Substitutions in a minibinder against acylphosphatase

The target is acylphosphatase: MIHKEILVKGKVQGVYFRATAKSVADKMGIRGAVKNTPDGHVWIAAEGPEGVLEEFIDWCRYGPSGAEVSHLEVTEGPLRHYPDFDILRK

The starting binder is: HIETLRDRRKKQAYLAAGAEVLRRALPDLPEAREALRRRIARDVAGAPVEVVGLMVEEAIDDLFDAVGVPDEEADRALDRLKRMNAAVDRRFQ

Modelled complex:
């Protein structure tokens, strides 16, 4: 189990990124959270087995069909032990 | 660019009109929510019902943020929608 923070940049708000990320994460058994940032990005905390998390990050590079992801910033951090994958408002 | 500014004004006016309709329809939220759900279900063909529900919440949250609805008012409206989504899903599952 590892913890990653993912900052998704591009045309990523207003395209159902949060709803779709939760659907993907739930199917993969990824725990964490997703929210929009005030500066126009999508922030994700994701926890899971390293191989599964890399697949989730690969999905984040493309996002839902309406998204145009231009850049990801991925950092590692300590486990927060999220109980599920949740959409945060702010 | 003048075209870019005019496009932003048109988008802002559309978002403000949508948010104002949602704000005025808060007492009648079930009808407005269902209309939005049907529209999203048509536009994103094949999405599971629970995912369409999340998309409805995300669309409303995005509109509230774009027009600056106070966080407390937005939180109450979205919580009401979440409870209505759960009740509708149980009835149709």
């Amino acid at each position: 189990m590892i913890h990653k923070e993912i900052l998704v940049k591009g045309k990523v708000q207003g395209v159902y990124f949060r709803a779709t990320a939760k659907s993907v994460a739930d199917k993969m058994g990824i725990r964490g959270a997703v929210k929009n940032t005030p500066d126009g990005h999508v922030w994700i905390a994701a926890e899971g087995p390293e191989g599964v998390l890399e697949e989730f990050i690969d999905w984040c590079r493309y996002g839902p069909s309406g998204a145009e992801v231009s850049h990801l910033e991925v950092t590692e951090g300590p486990l927060r032990h999220y109980p599920d994958f949740d959409i945060l408002r702010k | 660019h003048i075209e870019t500014l005019r496009d932003r004004r048109k988008k802002q006016a559309y978002l403000a009109a949508g948010a104002e309709v949602l704000r005025r329809a808060l007492p009648d939220l079930p009808e407005a929510r269902e209309a939005l759900r049907r529209r999203i279900a048509r536009d994103v063909a094949g999405a599971p019902v629970e995912v369409v529900g999340l998309m409805v919440e995300e669309a409303i949250d995005d509109l509230f943020d774009a027009v600056g609805v106070p966080d407390e008012e937005a939180d109450r409206a979205l919580d009401r929608l979440k409870r209505m989504n759960a009740a509708v899903d149980r009835r149709f599952q």

All structures and binding changes here are computed, and none is confirmed by measurement.

1. Problem: E58Y and D61N alter the binder's third helix. E58 hydrogen-bonds to the target backbone from Y16 to A19 and forms a salt bridge with target R18, while D61 pairs with target R18 and R89. True or false: predicted binding changes very little from the starting design. Solution: False; it deteriorates sharply, and no reliable bound structure emerges. Removing both negative charges beside these arginines is a likely cause. The starting design remains the current lead.

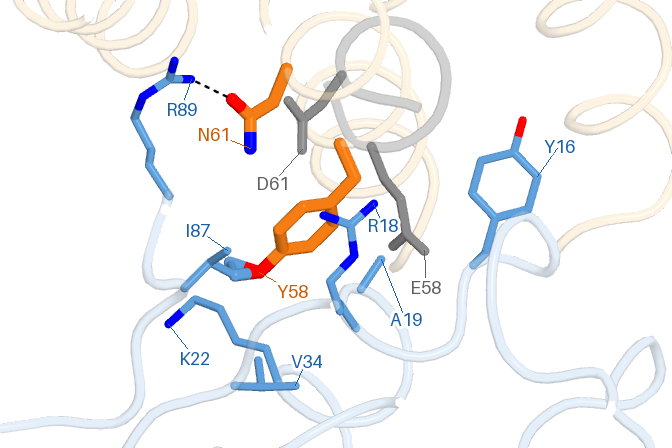
E58Y and D61N near target Y16, R18 and R89, with old side chains gray, new ones orange and target residues blue. These views use one predicted model apiece and draw its polar contacts as dashes; the discussion ignores those that don't recur across predictions.

2. Problem: E58M replaces the same glutamate, and L78N replaces a fourth-helix leucine resting on target R89. What would you expect? Solution: Expect much weaker binding. The binder's placement is uncertain, plausibly because methionine cannot reproduce glutamate's hydrogen bonds, though L78N may contribute.

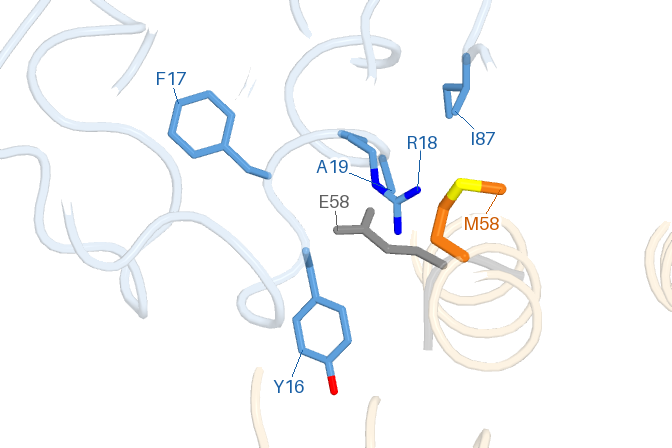
E58M beside target Y16, F17, R18 and A19.

3. Problem: L54E changes a third-helix leucine lying against target A19 and K22, and E58Q turns the backbone-binding acid into an amide. Is binding lost? Solution: No, it is predicted to be roughly preserved, and the current lead stays. E54 keeps leucine's contacts and adds target I87. Q58 loses the salt bridge but still hydrogen-bonds to the backbone of target A19. Glutamine's similar shape and polarity may make it a partial stand-in, or E54 may compensate.

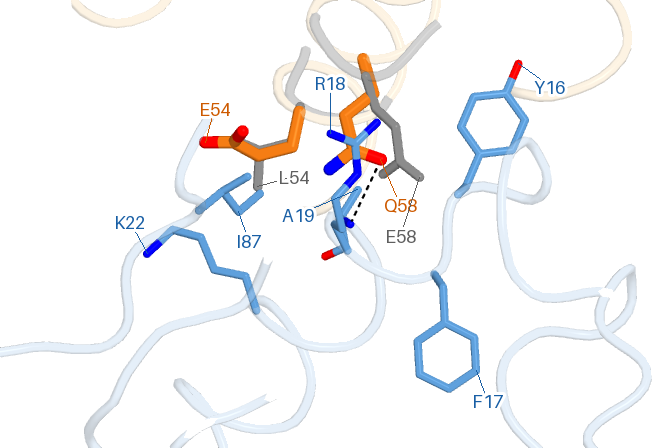
L54E and E58Q near target R18, A19, K22 and I87.

4. Problem: L54R and E58R put arginines at those same positions, facing target A19, K22 and R18. True or false: predicted binding hardly moves. Solution: False; it falls steeply, with no dependable model of the complex. Repulsion from target R18 and K22 is a reasonable explanation.

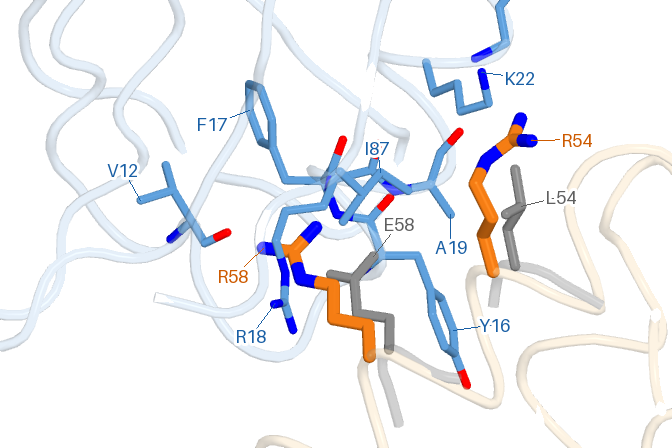
L54R and E58R, overlaid on the earlier design's pose, near target R18, A19 and K22.

5. Problem: E58L and D61Y replace the acids paired with target R18 and R89. What should happen? Solution: Binding is predicted to be far weaker. The new contacts are uncertain, but greasy and aromatic side chains probably repay little of the lost polar bonding.

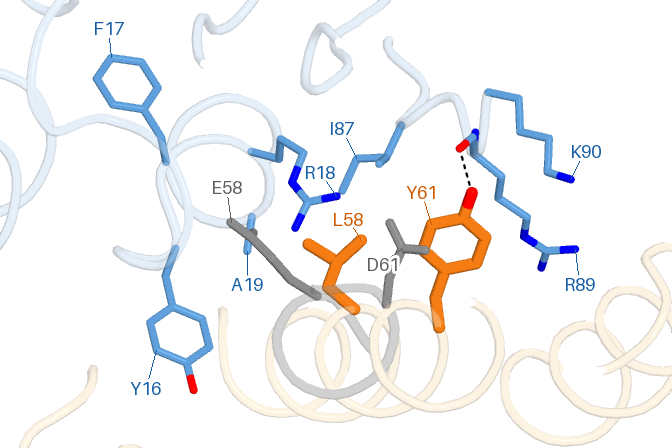
E58L and D61Y near target Y16, R18 and R89.

6. Problem: M55L changes a third-helix methionine touching target Y16, and E58R reverses the charge beside target R18. Is binding lost? Solution: Yes, the predicted decline is large, and the binder finds no clear placement. Arginine is a hydrogen-bond donor, so it probably suits a site for an acceptor poorly.

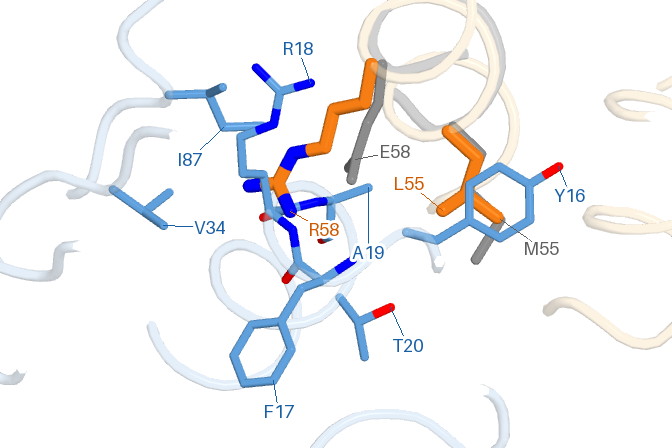
M55L and E58R, overlaid on the earlier design's pose, near target Y16 and R18.

7. Problem: F64I in the third helix and A74P in the fourth replace residues that only graze target R89. True or false: predicted binding changes very little. Solution: True, and neither substitution is kept. Neither new residue holds a steady contact. The binder shifts, its D71 and L78 letting go of target R89 while its R80 hydrogen-bonds to target Q13. These changes may offset each other.

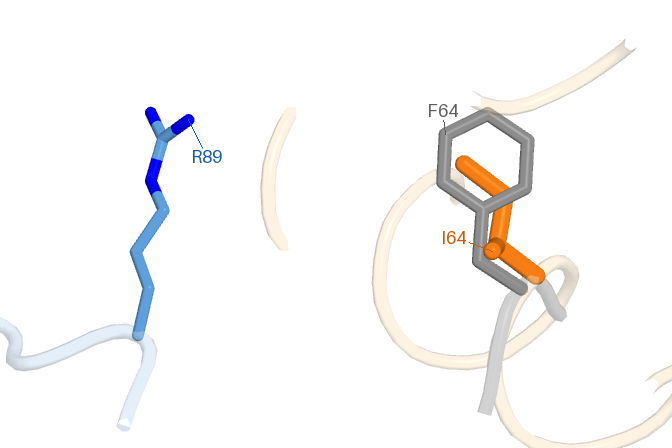
F64I beside target R89.

8. Problem: E58I and D61F put hydrophobic side chains in place of the partners of target R18 and R89. What would you expect? Solution: Expect weaker binding. I58 lies against target R18, A19 and I87, and F61 against target R18, I87 and R89. This packing apparently falls short of replacing the salt bridges and backbone hydrogen bonds.

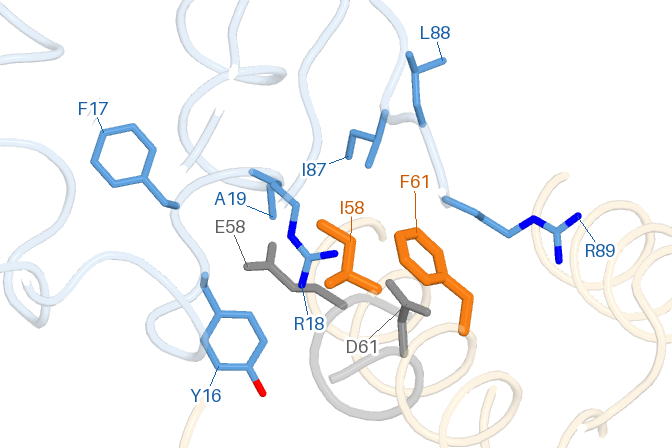
E58I and D61F near target R18, A19, I87 and R89.

9. Problem: M55S shortens the side chain against target Y16, and E58M removes the acid beside target R18. Does binding suffer? Solution: Yes, severely, in the prediction. No trustworthy arrangement emerges. Both variants containing E58M fare very badly, which points to the lost glutamate without isolating it.

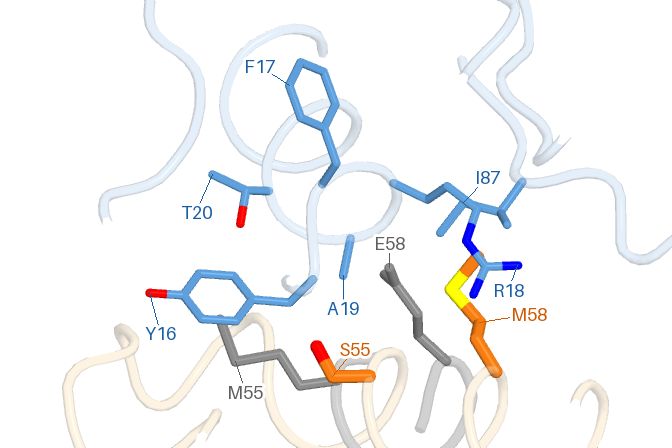
M55S and E58M near target Y16, R18 and T20.

10. Problem: L54W and E58F bring aromatic rings to positions touching target K22 and the Y16 to A19 stretch. True or false: predicted binding stays about level. Solution: False; it drops far below that of the current lead. The complex is unresolved, but the rings may crowd the surface, and phenylalanine cannot supply glutamate's hydrogen bonds.

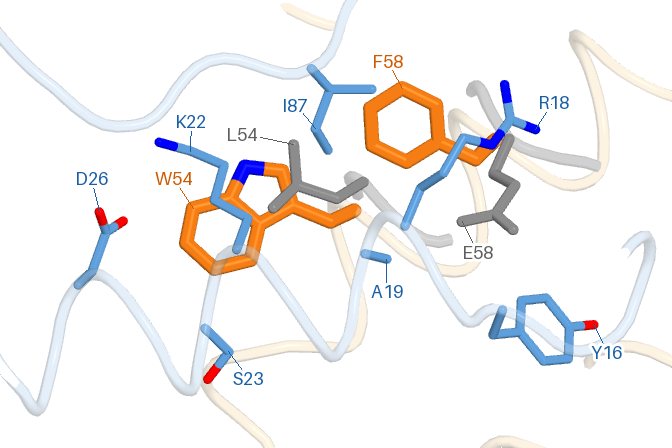
L54W and E58F near target R18, A19 and K22.

11. Problem: E58W and D62L replace third-helix acids that both pair with target R18; D62 also hydrogen-bonds to target N36. What is the likely result? Solution: Expect much weaker binding. No convincing placement is found, perhaps because target R18 loses both partners and faces a bulky indole.

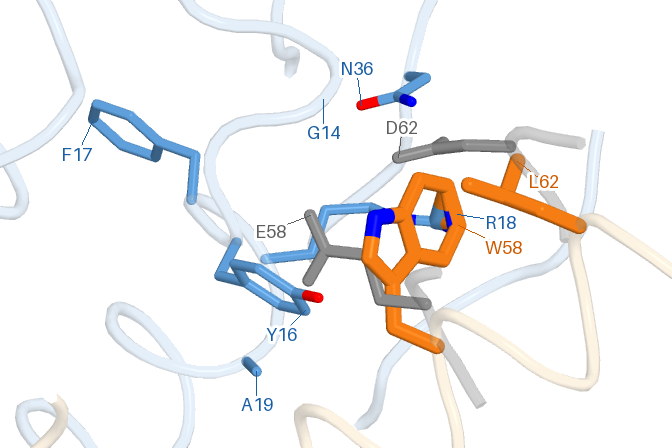
E58W and D62L near target Y16, R18 and N36.

12. Problem: A35K changes a second-helix residue with no lasting target contact, and V51I enlarges a third-helix valine that brushes target A19 and S23. Is binding lost? Solution: No, predicted binding is about the same, and the current lead stays. I51 settles against target S23, while K35 makes no steady contact. The extra packing seems too modest to matter.

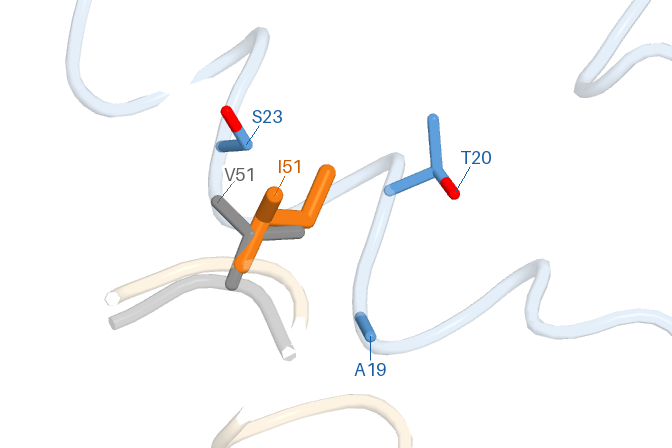
V51I beside target A19, T20 and S23.

13. Problem: E58I replaces the backbone-binding glutamate, and A74W enlarges an alanine just within reach of target R89. True or false: predicted binding is little changed. Solution: False; it deteriorates. The new contacts cannot be assigned with confidence, but isoleucine's lack of a polar group is a likely factor.

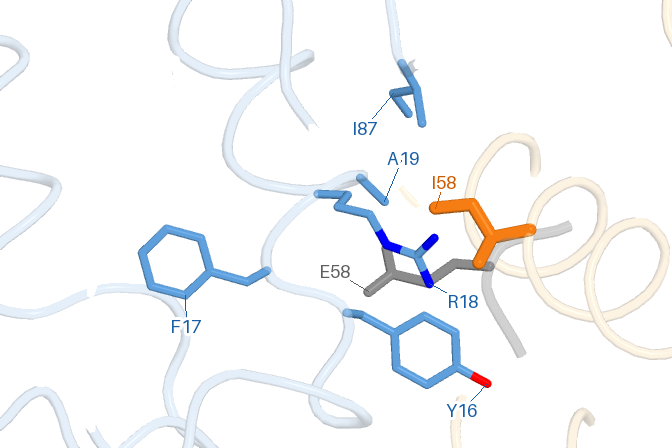
E58I beside target Y16, R18, A19 and I87.

14. Problem: E58W removes the acid bonded to target Y16 through A19, and F64Q replaces a ring that skims target R89. What would you expect? Solution: Expect far weaker binding. The bound geometry is uncertain. As in variant 11, tryptophan probably fits glutamate's polar site poorly.

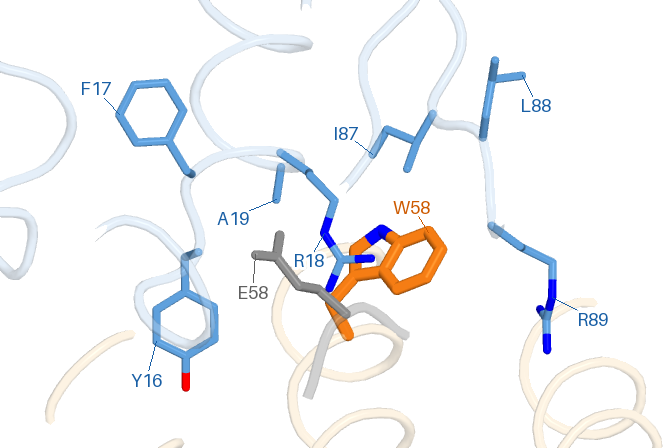
E58W near target Y16, R18, A19 and I87.

15. Problem: E58I comes with D61K, which reverses a charge paired with target R18 and R89. Is binding lost? Solution: Yes, it is predicted to decline, without a reliable structure. The missing acids are the likely cause. All three E58I variants lose less than those with other hydrophobic residues there, for reasons the contacts do not reveal.

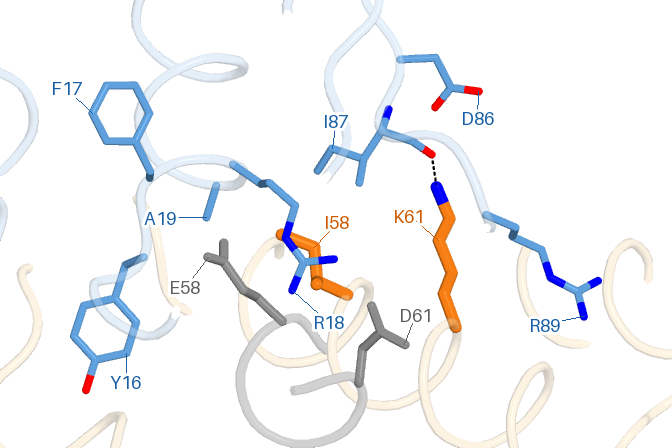
E58I and D61K near target R18, I87 and R89.

16. Problem: In the third helix, A59M lengthens a residue that scarcely reaches target Y16, and D65T removes a salt bridge to target K90. True or false: predicted binding changes very little. Solution: False; it improves greatly, and this variant becomes the current lead. M59 rests on target Y16, while T65 only brushes target R89. Binder D43 replaces binder I40 against target Y16, adding a hydrogen bond, and binder R39 bonds to the backbone of target G14. A better fit around this loop may help, although the D43 contact also appears in variants 3 and 8 without a gain. This variant cannot separate the two substitutions.

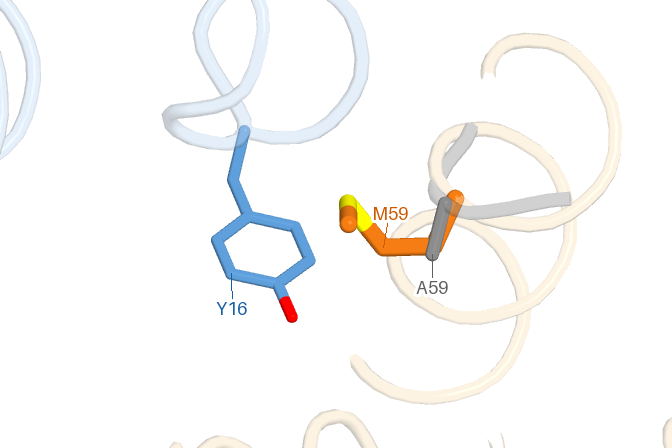
A59M beside target Y16.

17. Problem: In the current lead, V51 touches target A19, and fourth-helix D71 forms salt bridges with target R89 and K90. What would you expect from V51Y and D71W? Solution: Expect weaker binding, so neither is kept. Y51 lies against target S23, and W71 touches target K90 without the charge pairing. Binder E50 also loses its salt bridge to target K27. These losses probably outweigh new contacts such as binder D79 pairing with target R89.

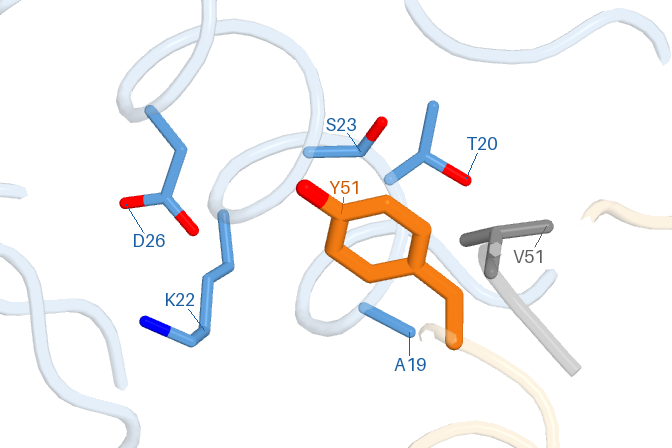
V51Y near target A19, K22 and S23.

18. Problem: R24I changes a first-helix residue with no steady target contact, and M59A returns the methionine on target Y16 to alanine. Is binding lost? Solution: No, predicted binding improves, and both substitutions are kept. I24 makes no lasting contact, A59 only grazes target Y16, and binder V51 gains contact with target S23. These contacts do not clearly explain the gain, but M59 is evidently dispensable here.

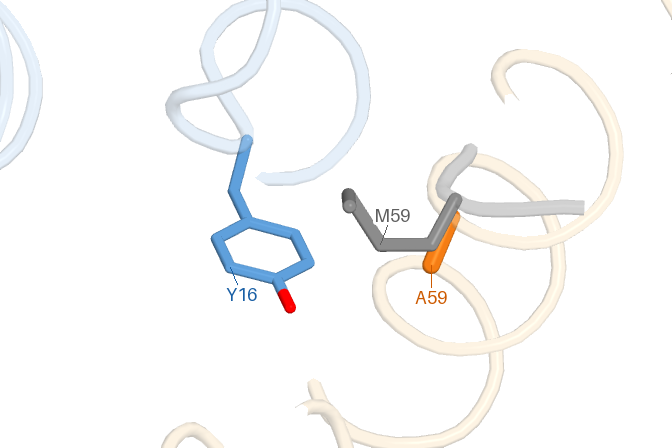
M59A beside target Y16.

The best design overall is variant 18, which carries R24I and D65T and is predicted to bind far better than the start: HIETLRDRRKKQAYLAAGAEVLRIALPDLPEAREALRRRIARDVAGAPVEVVGLMVEEAIDDLFTAVGVPDEEADRALDRLKRMNAAVDRRFQ

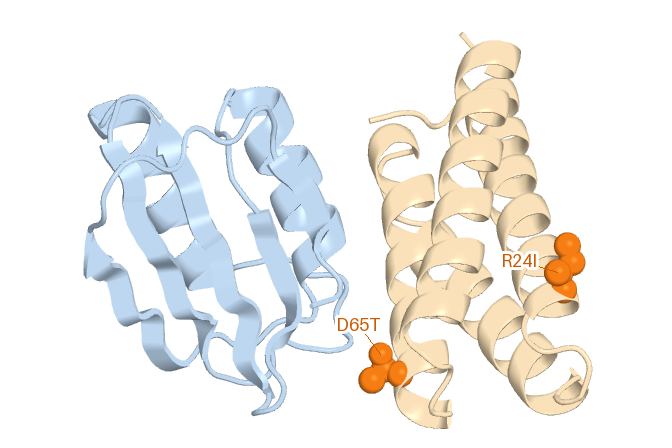
The final complex, with the target pale blue, the binder pale orange and the R24I and D65T side chains as orange spheres.

The predictions favor a binder that meets this target's positive surface with well-placed acids. Binder E58 appears central, pairing with target R18 and bonding to the backbone where the target's Y16 loop enters a helix. Backbone NH groups at the start of a helix generally suit a carboxylate. Around it, binder D61 and D62 pair with target R18, binder D61, D71 and D75 with target R89, binder D71 with target K90, and binder E50 with target K27.

Hydrophobic side chains complete the favored interface: binder V51 and L54 around target A19, binder M55 on target Y16, and binder L78 on target R89. Binder D43 adds a hydrogen bond to target Y16. Not every salt bridge is needed, since both improved designs have threonine at binder position 65, although D65T is never tested alone.

The predictions disfavor hydrophobic, aromatic or positive residues at binder position 58, where only glutamine, accompanied by L54E, holds level. Variants that replace binder D61, D62 or D71 also fare worse, though always alongside another substitution that may share the blame.